Substitutions in an antibody Fv against an Alteromonadales transcriptional regulator

The target was a transcriptional regulator from Alteromonadales, or possibly one domain of it.

Target sequence: MSPEFKKCVAAAGGTQKQLAEKLGITEQAVGKWKNKKIPVMRSIEIERVLGIDRSILRPDIYHANKDVA

Starting Fv, numbered sequentially along each chain: VH: EVQLLESGGDLIQPGGSLRLSCAASGVTLSNYAMSWVRQAPGKGLEWVSIIYINGSTRYADSVKGRFTISRDNSKNTLYLQMHSLRAEDTAVYYCARESLFLDMDVWGKGTTVTVSS VL: DIVMTQSPSFLSASVGDRVTITCRASQGIYSILAWYQQKPGKAPKLLIQAASTLASGVPSRFSGSGSGTEFTLTISSLQPEDFATYYCQQLFSPPSTFGQGTKVEIK

All structures and outcomes here were computed, and none was confirmed by experiment.

Trial 1 made the substitution heavy Leu100Ile in CDR-H3, where the leucine only grazed target Glu45. Relative to the starting design, it was predicted to strongly disfavor complex formation. The variant could not be placed reliably on the target. So light a contact did not explain the loss, although isoleucine branches closer to the backbone and may have disturbed the loop.

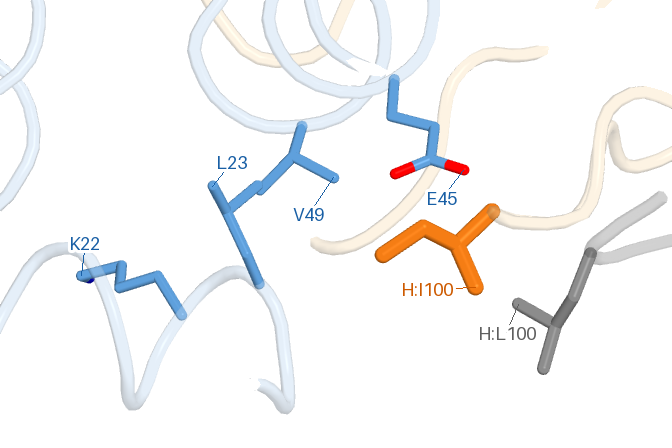
Heavy Leu100Ile near target Lys22, Leu23, Glu45 and Val49, with the old side chain gray, the new one orange and target residues blue. Dashes in these pictures mark polar contacts in a single prediction; some don't hold up in repeat predictions, and the text doesn't count them.

Trial 2 tested light Phe92Ile in CDR-L3. The phenylalanine lay against target Val40, Ile61 and Tyr62, and its backbone hydrogen-bonded to Arg54 and Tyr62. The prediction came out far worse than for the starting design, with no dependable binding arrangement. Isoleucine is also hydrophobic, but it probably could not cover this patch as a broad, flat ring did.

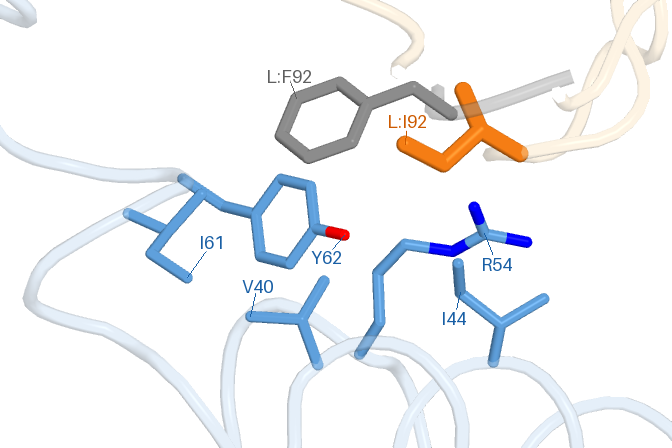
Light Phe92Ile with target Val40, Ile44, Arg54, Ile61 and Tyr62.

Trial 3 introduced heavy Ala33Tyr in CDR-H1, replacing a methyl group that just brushed target Arg48. Predicted affinity stood far below that of the starting design, and the position of the Fv became uncertain. There may have been no room for a large ring beside the arginine.

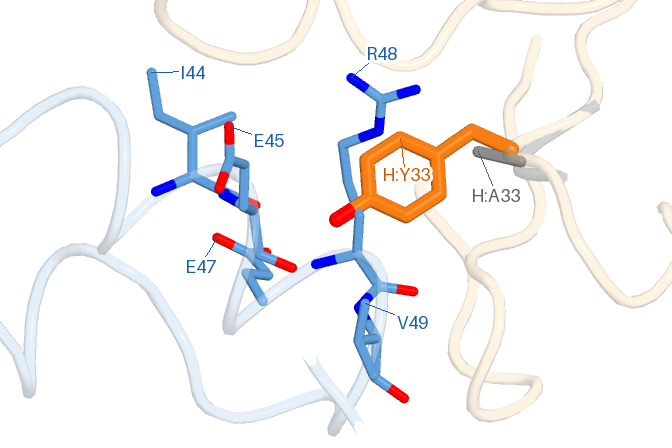
Heavy Ala33Tyr laid onto the earlier design's pose, with target Ile44, Glu45, Glu47, Arg48 and Val49.

Trial 4 tried light Pro94Trp in CDR-L3, where the proline rested against target Arg54. Following this substitution, the Fv was predicted to bind more strongly, and it became the current lead. Tryptophan kept the Arg54 contact and added a hydrogen bond to target Glu47. Heavy Glu98 also gained packing against target Arg48, and light Leu91 a backbone hydrogen bond to target Arg54. The indole probably suited this charged patch because it offers both a flat face for an arginine and an NH donor for a carboxylate.

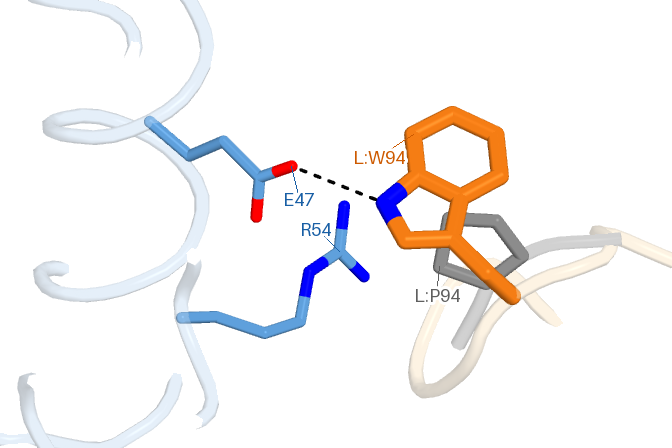
Light Pro94Trp with target Glu47 and Arg54.

Trial 5 changed the next residue with light Pro95Leu. This proline had no lasting contact with the target. Carrying the leucine, the Fv was predicted to be a stronger binder than the current lead, and it took that place with Trp94 retained. Leucine made no steady contact either, but light Trp94 now reached target Tyr62 and heavy Tyr52 hydrogen-bonded to target Arg54. Heavy Asn54 traded its contacts with target Leu50 for a backbone hydrogen bond with Arg48. The benefit was presumably indirect, perhaps from releasing the proline's constraint on CDR-L3.

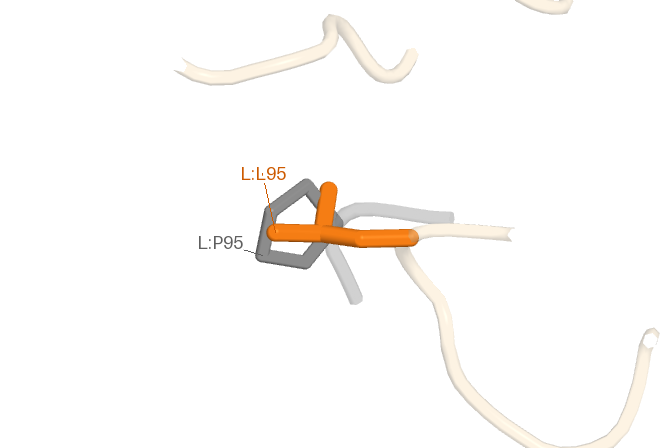
Light Pro95Leu, with no target residue near enough to be drawn.

Trial 6 combined heavy Leu102Phe in CDR-H3 with light Trp94Phe. The leucine touched target Met41 and Ile44, while the tryptophan hydrogen-bonded to Glu47 and lay against Arg54, Tyr62 and Asn65. Relative to the current lead, the pair seemed in the model to strongly disfavor complex formation. The Fv shifted, and heavy Phe102 kept the leucine's partners, but light Phe94 lost target Asn65 and the bond to Glu47. The missing donor was a plausible cause, though the two substitutions could not be judged separately.

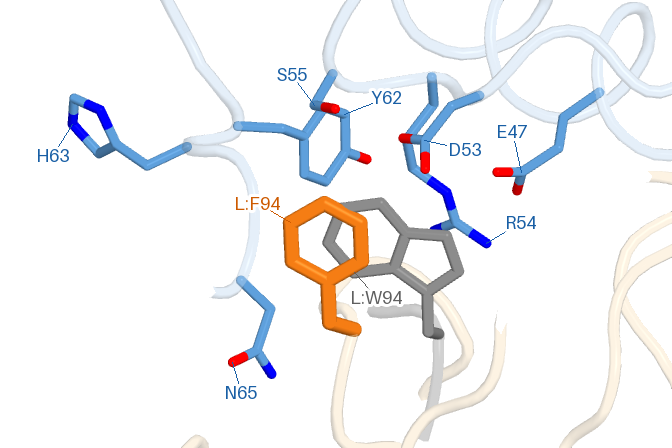
Light Trp94Phe with target Glu47, Asp53, Arg54, Ser55, Tyr62, His63 and Asn65.

Trial 7 applied heavy Ala33Tyr to the current lead, in which the alanine sat against target Arg48. The computed result was far worse, and again no trustworthy complex emerged. The same outcome in two backgrounds supported the idea that this position had little spare room.

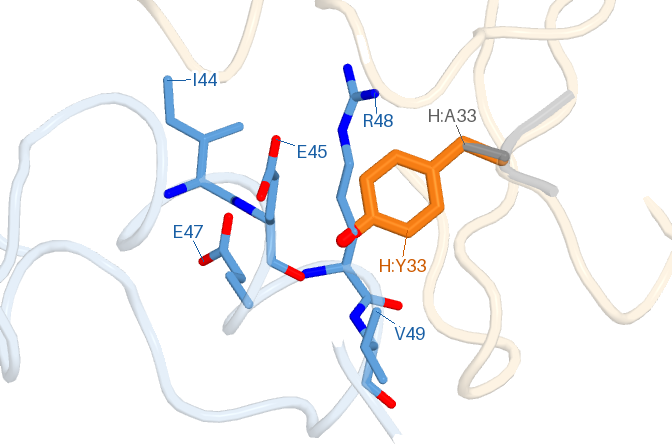
Heavy Ala33Tyr superimposed on the earlier design's pose, beside target Ile44, Glu45, Glu47, Arg48 and Val49.

Trial 8 tested light Phe92Leu. The ring still covered target Val40, Ile61 and Tyr62, with backbone hydrogen bonds to Arg54 and Tyr62. Modelled affinity fell below that of the current lead. Leucine kept Val40, Ile61 and the bond to Tyr62, but lost the packing against Tyr62 and the bond to Arg54. The Fv also moved, drawing heavy Tyr52 off its packing with target Glu47 and Arg48. With both leucine and isoleucine falling short, the aromatic ring appeared to matter beyond simple hydrophobicity.

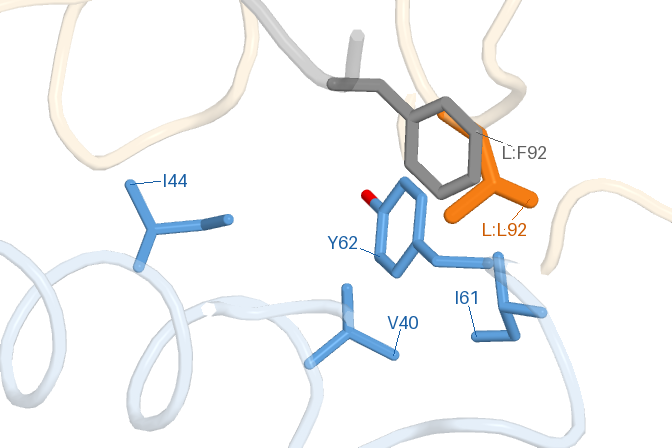
Light Phe92Leu with target Val40, Ile44, Ile61 and Tyr62.

Trial 9 made light Trp94Gln, removing the indole that bonded to target Glu47 and contacted Arg54, Tyr62 and Asn65. The resulting Fv was expected to bind more weakly than the current lead. Glutamine hydrogen-bonded to both Glu47 and Asp53 and still touched Arg54, but no longer reached Tyr62 or Asn65. Polar bonds apparently could not replace the broad surface of the ring.

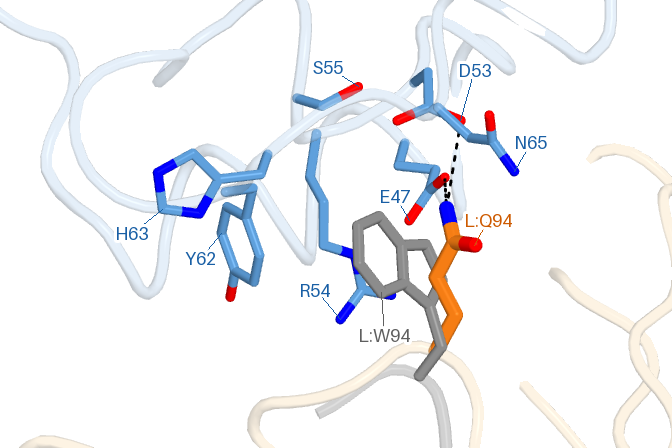
Light Trp94Gln with target Glu47, Asp53, Arg54, Ser55, Tyr62, His63 and Asn65.

Trial 10 paired light Ser31Asn with light Ile32Phe in CDR-L1. The serine had no persistent target contact, and the isoleucine touched target Val40 and Met41. With both substitutions, the Fv was predicted to be a stronger binder, and it became the current lead, keeping light Trp94 and Leu95. Light Asn31 only skimmed target Met41, whereas light Phe32 spread across the helical surface of Met41, Ile44 and Glu45.

The Fv also settled into a different position. Heavy Asn31, Ile50 and Tyr52 gained contacts with target Lys22, Arg48 and Leu50, respectively, while heavy Ala33 and Ile53 gave up a contact and a backbone bond with Arg48. The ring offered the more obvious explanation for the gain, but neither substitution was tested alone.

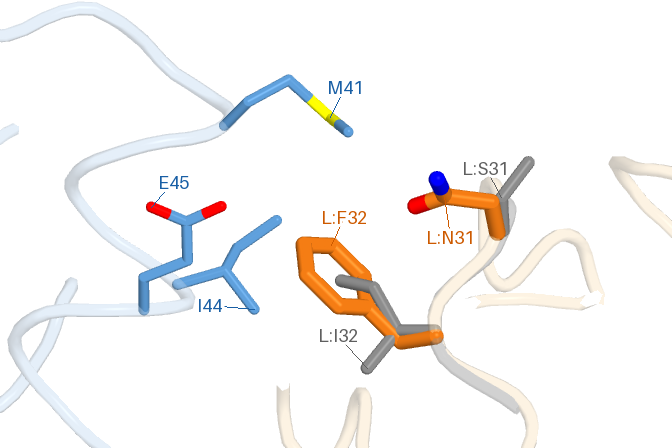
Light Ile32Phe and Ser31Asn with target Met41, Ile44 and Glu45, the old binder laid onto the new pose.

Trial 11 joined heavy Leu102Trp with light Phe32Lys. The leucine now lay against target Ile44, Glu45 and Arg48, and the phenylalanine against Met41, Ile44 and Glu45. Relative to the current lead, the pair was computed to strongly disfavor complex formation. Tryptophan kept the leucine's partners, but lysine made only a glancing contact with Met41 and no salt bridge to Glu45. Light Tyr30 also lost target Ile44. A charged chain was probably a poor cover for this largely nonpolar patch, though the tryptophan's bulk may have contributed.

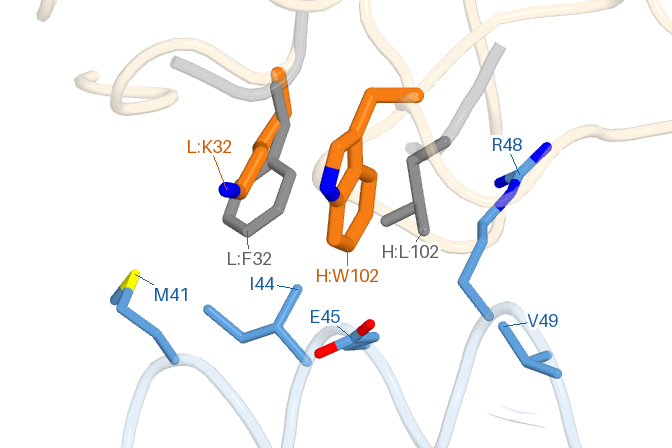
Heavy Leu102Trp and light Phe32Lys with target Met41, Ile44, Glu45, Arg48 and Val49.

Trial 12 combined heavy Asn54Gly in CDR-H2 with heavy Leu102Asp. The asparagine touched target Ala11, Leu50 and Gly51 and hydrogen-bonded to the backbone of the latter two, while the leucine contacted Ile44, Glu45 and Arg48. The prediction was far worse than for the current lead, with no reliable placement of the Fv. Either change could have been responsible, since glycine removed a hydrogen-bonding side chain and aspartate brought a negative charge toward target Ile44 and Glu45.

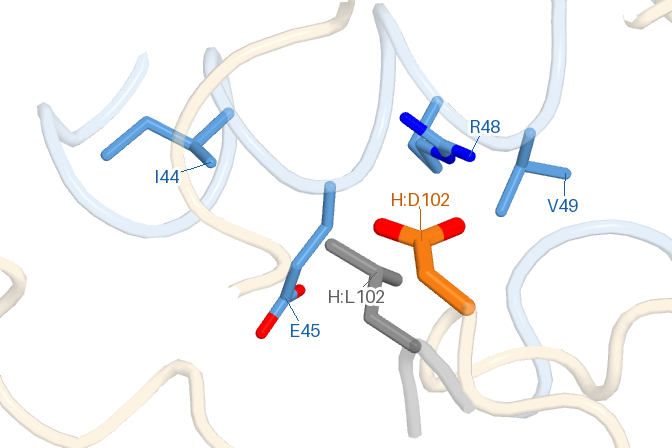
Heavy Leu102Asp laid onto the earlier design's pose, with target Ile44, Glu45, Arg48 and Val49.

Trial 13 tested heavy Ser35Ile in CDR-H1 together with heavy Leu100Pro. The serine lightly touched target Arg48, and the leucine by now rested on Leu23 and Val49. Predicted affinity stood far below that of the current lead, and the complex was poorly defined. Proline could have bent CDR-H3 and removed a hydrophobic contact, or isoleucine could have crowded the space near the arginine.

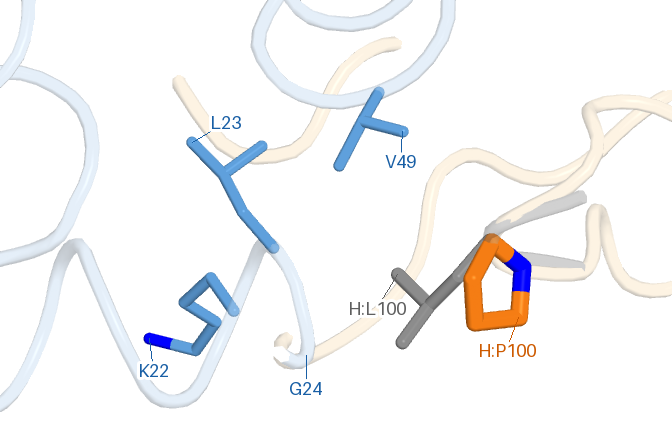
Heavy Leu100Pro laid onto the earlier design's pose, with target Lys22, Leu23, Gly24 and Val49.

Trial 14 paired heavy Leu102Tyr with light Phe32Ile. Both old residues contacted target Ile44 and Glu45, with the leucine also reaching Arg48 and the phenylalanine Met41. Following these substitutions, the Fv was predicted to bind much more weakly, and it found no convincing position. Earlier leads had accommodated isoleucine at light 32, which cast some suspicion on the larger, more polar tyrosine without isolating its effect.

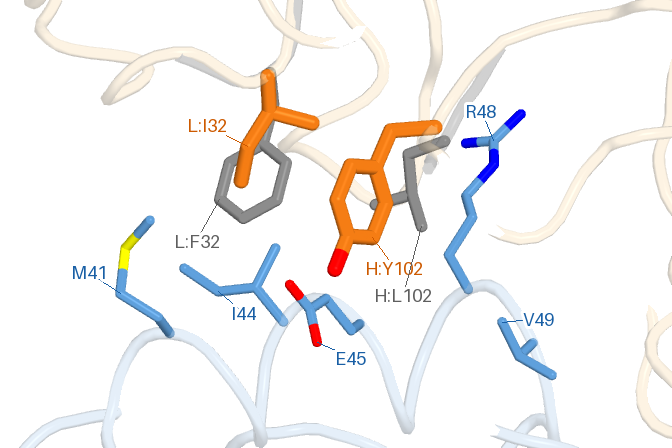
Heavy Leu102Tyr and light Phe32Ile laid onto the earlier design's pose, with target Met41, Ile44, Glu45, Arg48 and Val49.

Trial 15 made heavy Ile53Met in CDR-H2. The isoleucine nestled against target Lys22, Val49 and Leu50 and shared a backbone hydrogen bond with Val49. Carrying methionine, the Fv was expected to be a much weaker binder than the current lead. Methionine touched Arg48 and Val49, and the backbone bond moved to Arg48. The Fv shifted, regaining some polar contacts of the starting design, including a salt bridge from heavy Arg58 to target Glu47, but losing the packing gained by heavy Asn31, Ile50 and Tyr52. A flexible, unbranched chain may have been unable to hold the newer arrangement.

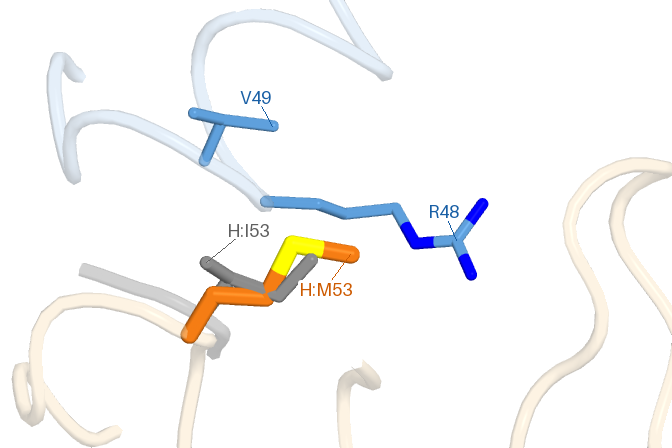
Heavy Ile53Met with target Arg48 and Val49, the old binder laid onto the new pose.

Trial 16 introduced heavy Glu98Ser in CDR-H3, where the glutamate formed a salt bridge with target Arg48. Relative to the current lead, it was predicted to strongly disfavor complex formation. Serine made no stable target contact, and the Fv moved, again losing the packing gained by heavy Asn31, Ile50 and Tyr52. Short and uncharged, serine could not pair with the arginine as glutamate had, which probably removed an anchor.

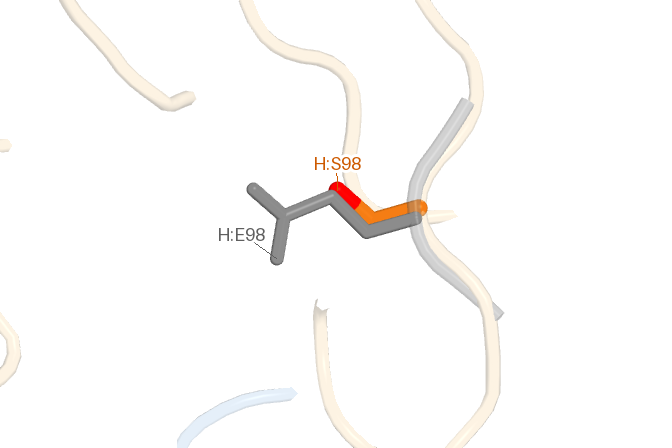
Heavy Glu98Ser, the old binder laid onto the new pose, with no target residue close enough to be drawn.

Trial 17 tested heavy Ile53Val, shortening the side chain that touched target Lys22, Val49 and Leu50 and whose backbone bonded to Val49. The computed outcome was far worse than for the current lead. Valine kept Val49, Leu50 and the backbone bond, but no longer reached Lys22. That small change only partly explained so large a drop. Taken with methionine, it suggested that the site needed both the length and the branching of isoleucine.

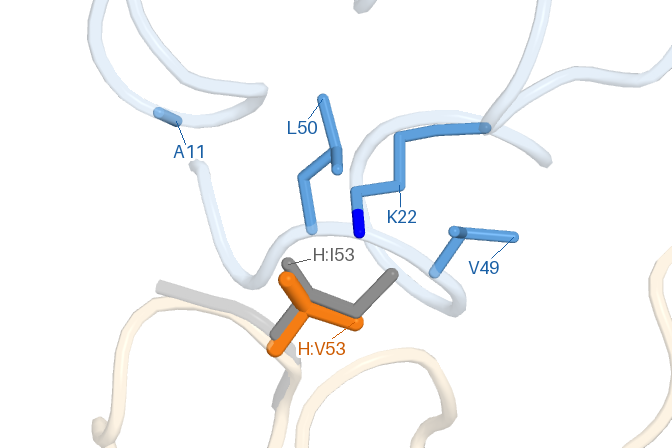
Heavy Ile53Val with target Ala11, Lys22, Val49 and Leu50.

The best design overall was the lead from trial 10, carrying light Ser31Asn, Ile32Phe, Pro94Trp and Pro95Leu with an unchanged heavy chain. It was predicted to bind far better than the starting design, through a confidently modelled interface.

Final Fv: VH: EVQLLESGGDLIQPGGSLRLSCAASGVTLSNYAMSWVRQAPGKGLEWVSIIYINGSTRYADSVKGRFTISRDNSKNTLYLQMHSLRAEDTAVYYCARESLFLDMDVWGKGTTVTVSS VL: DIVMTQSPSFLSASVGDRVTITCRASQGIYNFLAWYQQKPGKAPKLLIQAASTLASGVPSRFSGSGSGTEFTLTISSLQPEDFATYYCQQLFSWLSTFGQGTKVEIK

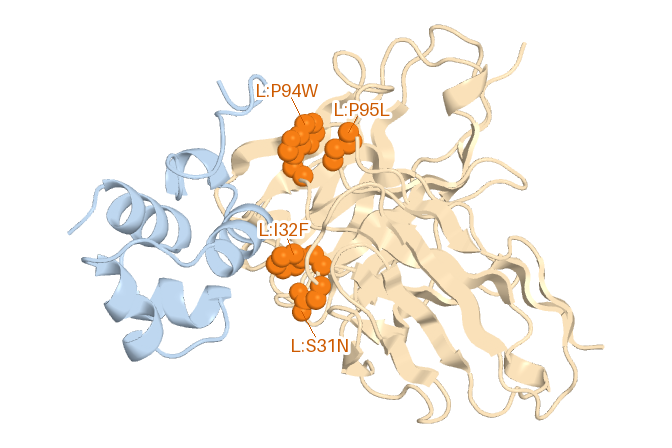
The whole final complex, with the target pale blue, the binder pale orange and side chains that differ from the start as orange spheres.

The predictions favored a binder built around target Arg48, with an acidic partner at heavy 98 and packing from heavy Ile50, Tyr52 and Leu102. Target Met41, Ile44 and Glu45 were best covered by aromatic and hydrophobic side chains, supplied by light Tyr30, Phe32 and Phe92 and heavy Leu102. Around target Val49 and Leu50, the preferred arrangement used isoleucine at heavy 53 and leucine at heavy 100, with heavy Asn54 bonding to the backbone of target Leu50 and Gly51. In CDR-L3, the predictions favored tryptophan at light 94 and leucine over proline at light 95, although in the final arrangement the tryptophan's link to the target was a backbone hydrogen bond to Arg48.

The predictions argued against a large ring at heavy 33, aliphatic replacements for light Phe92, loss of the charge at heavy 98, and even conservative changes at heavy 53 and 100. Every variant with an aromatic or acidic residue at heavy 102, or lysine at light 32, also fared poorly, but those substitutions always came in pairs, so the case against each was less certain.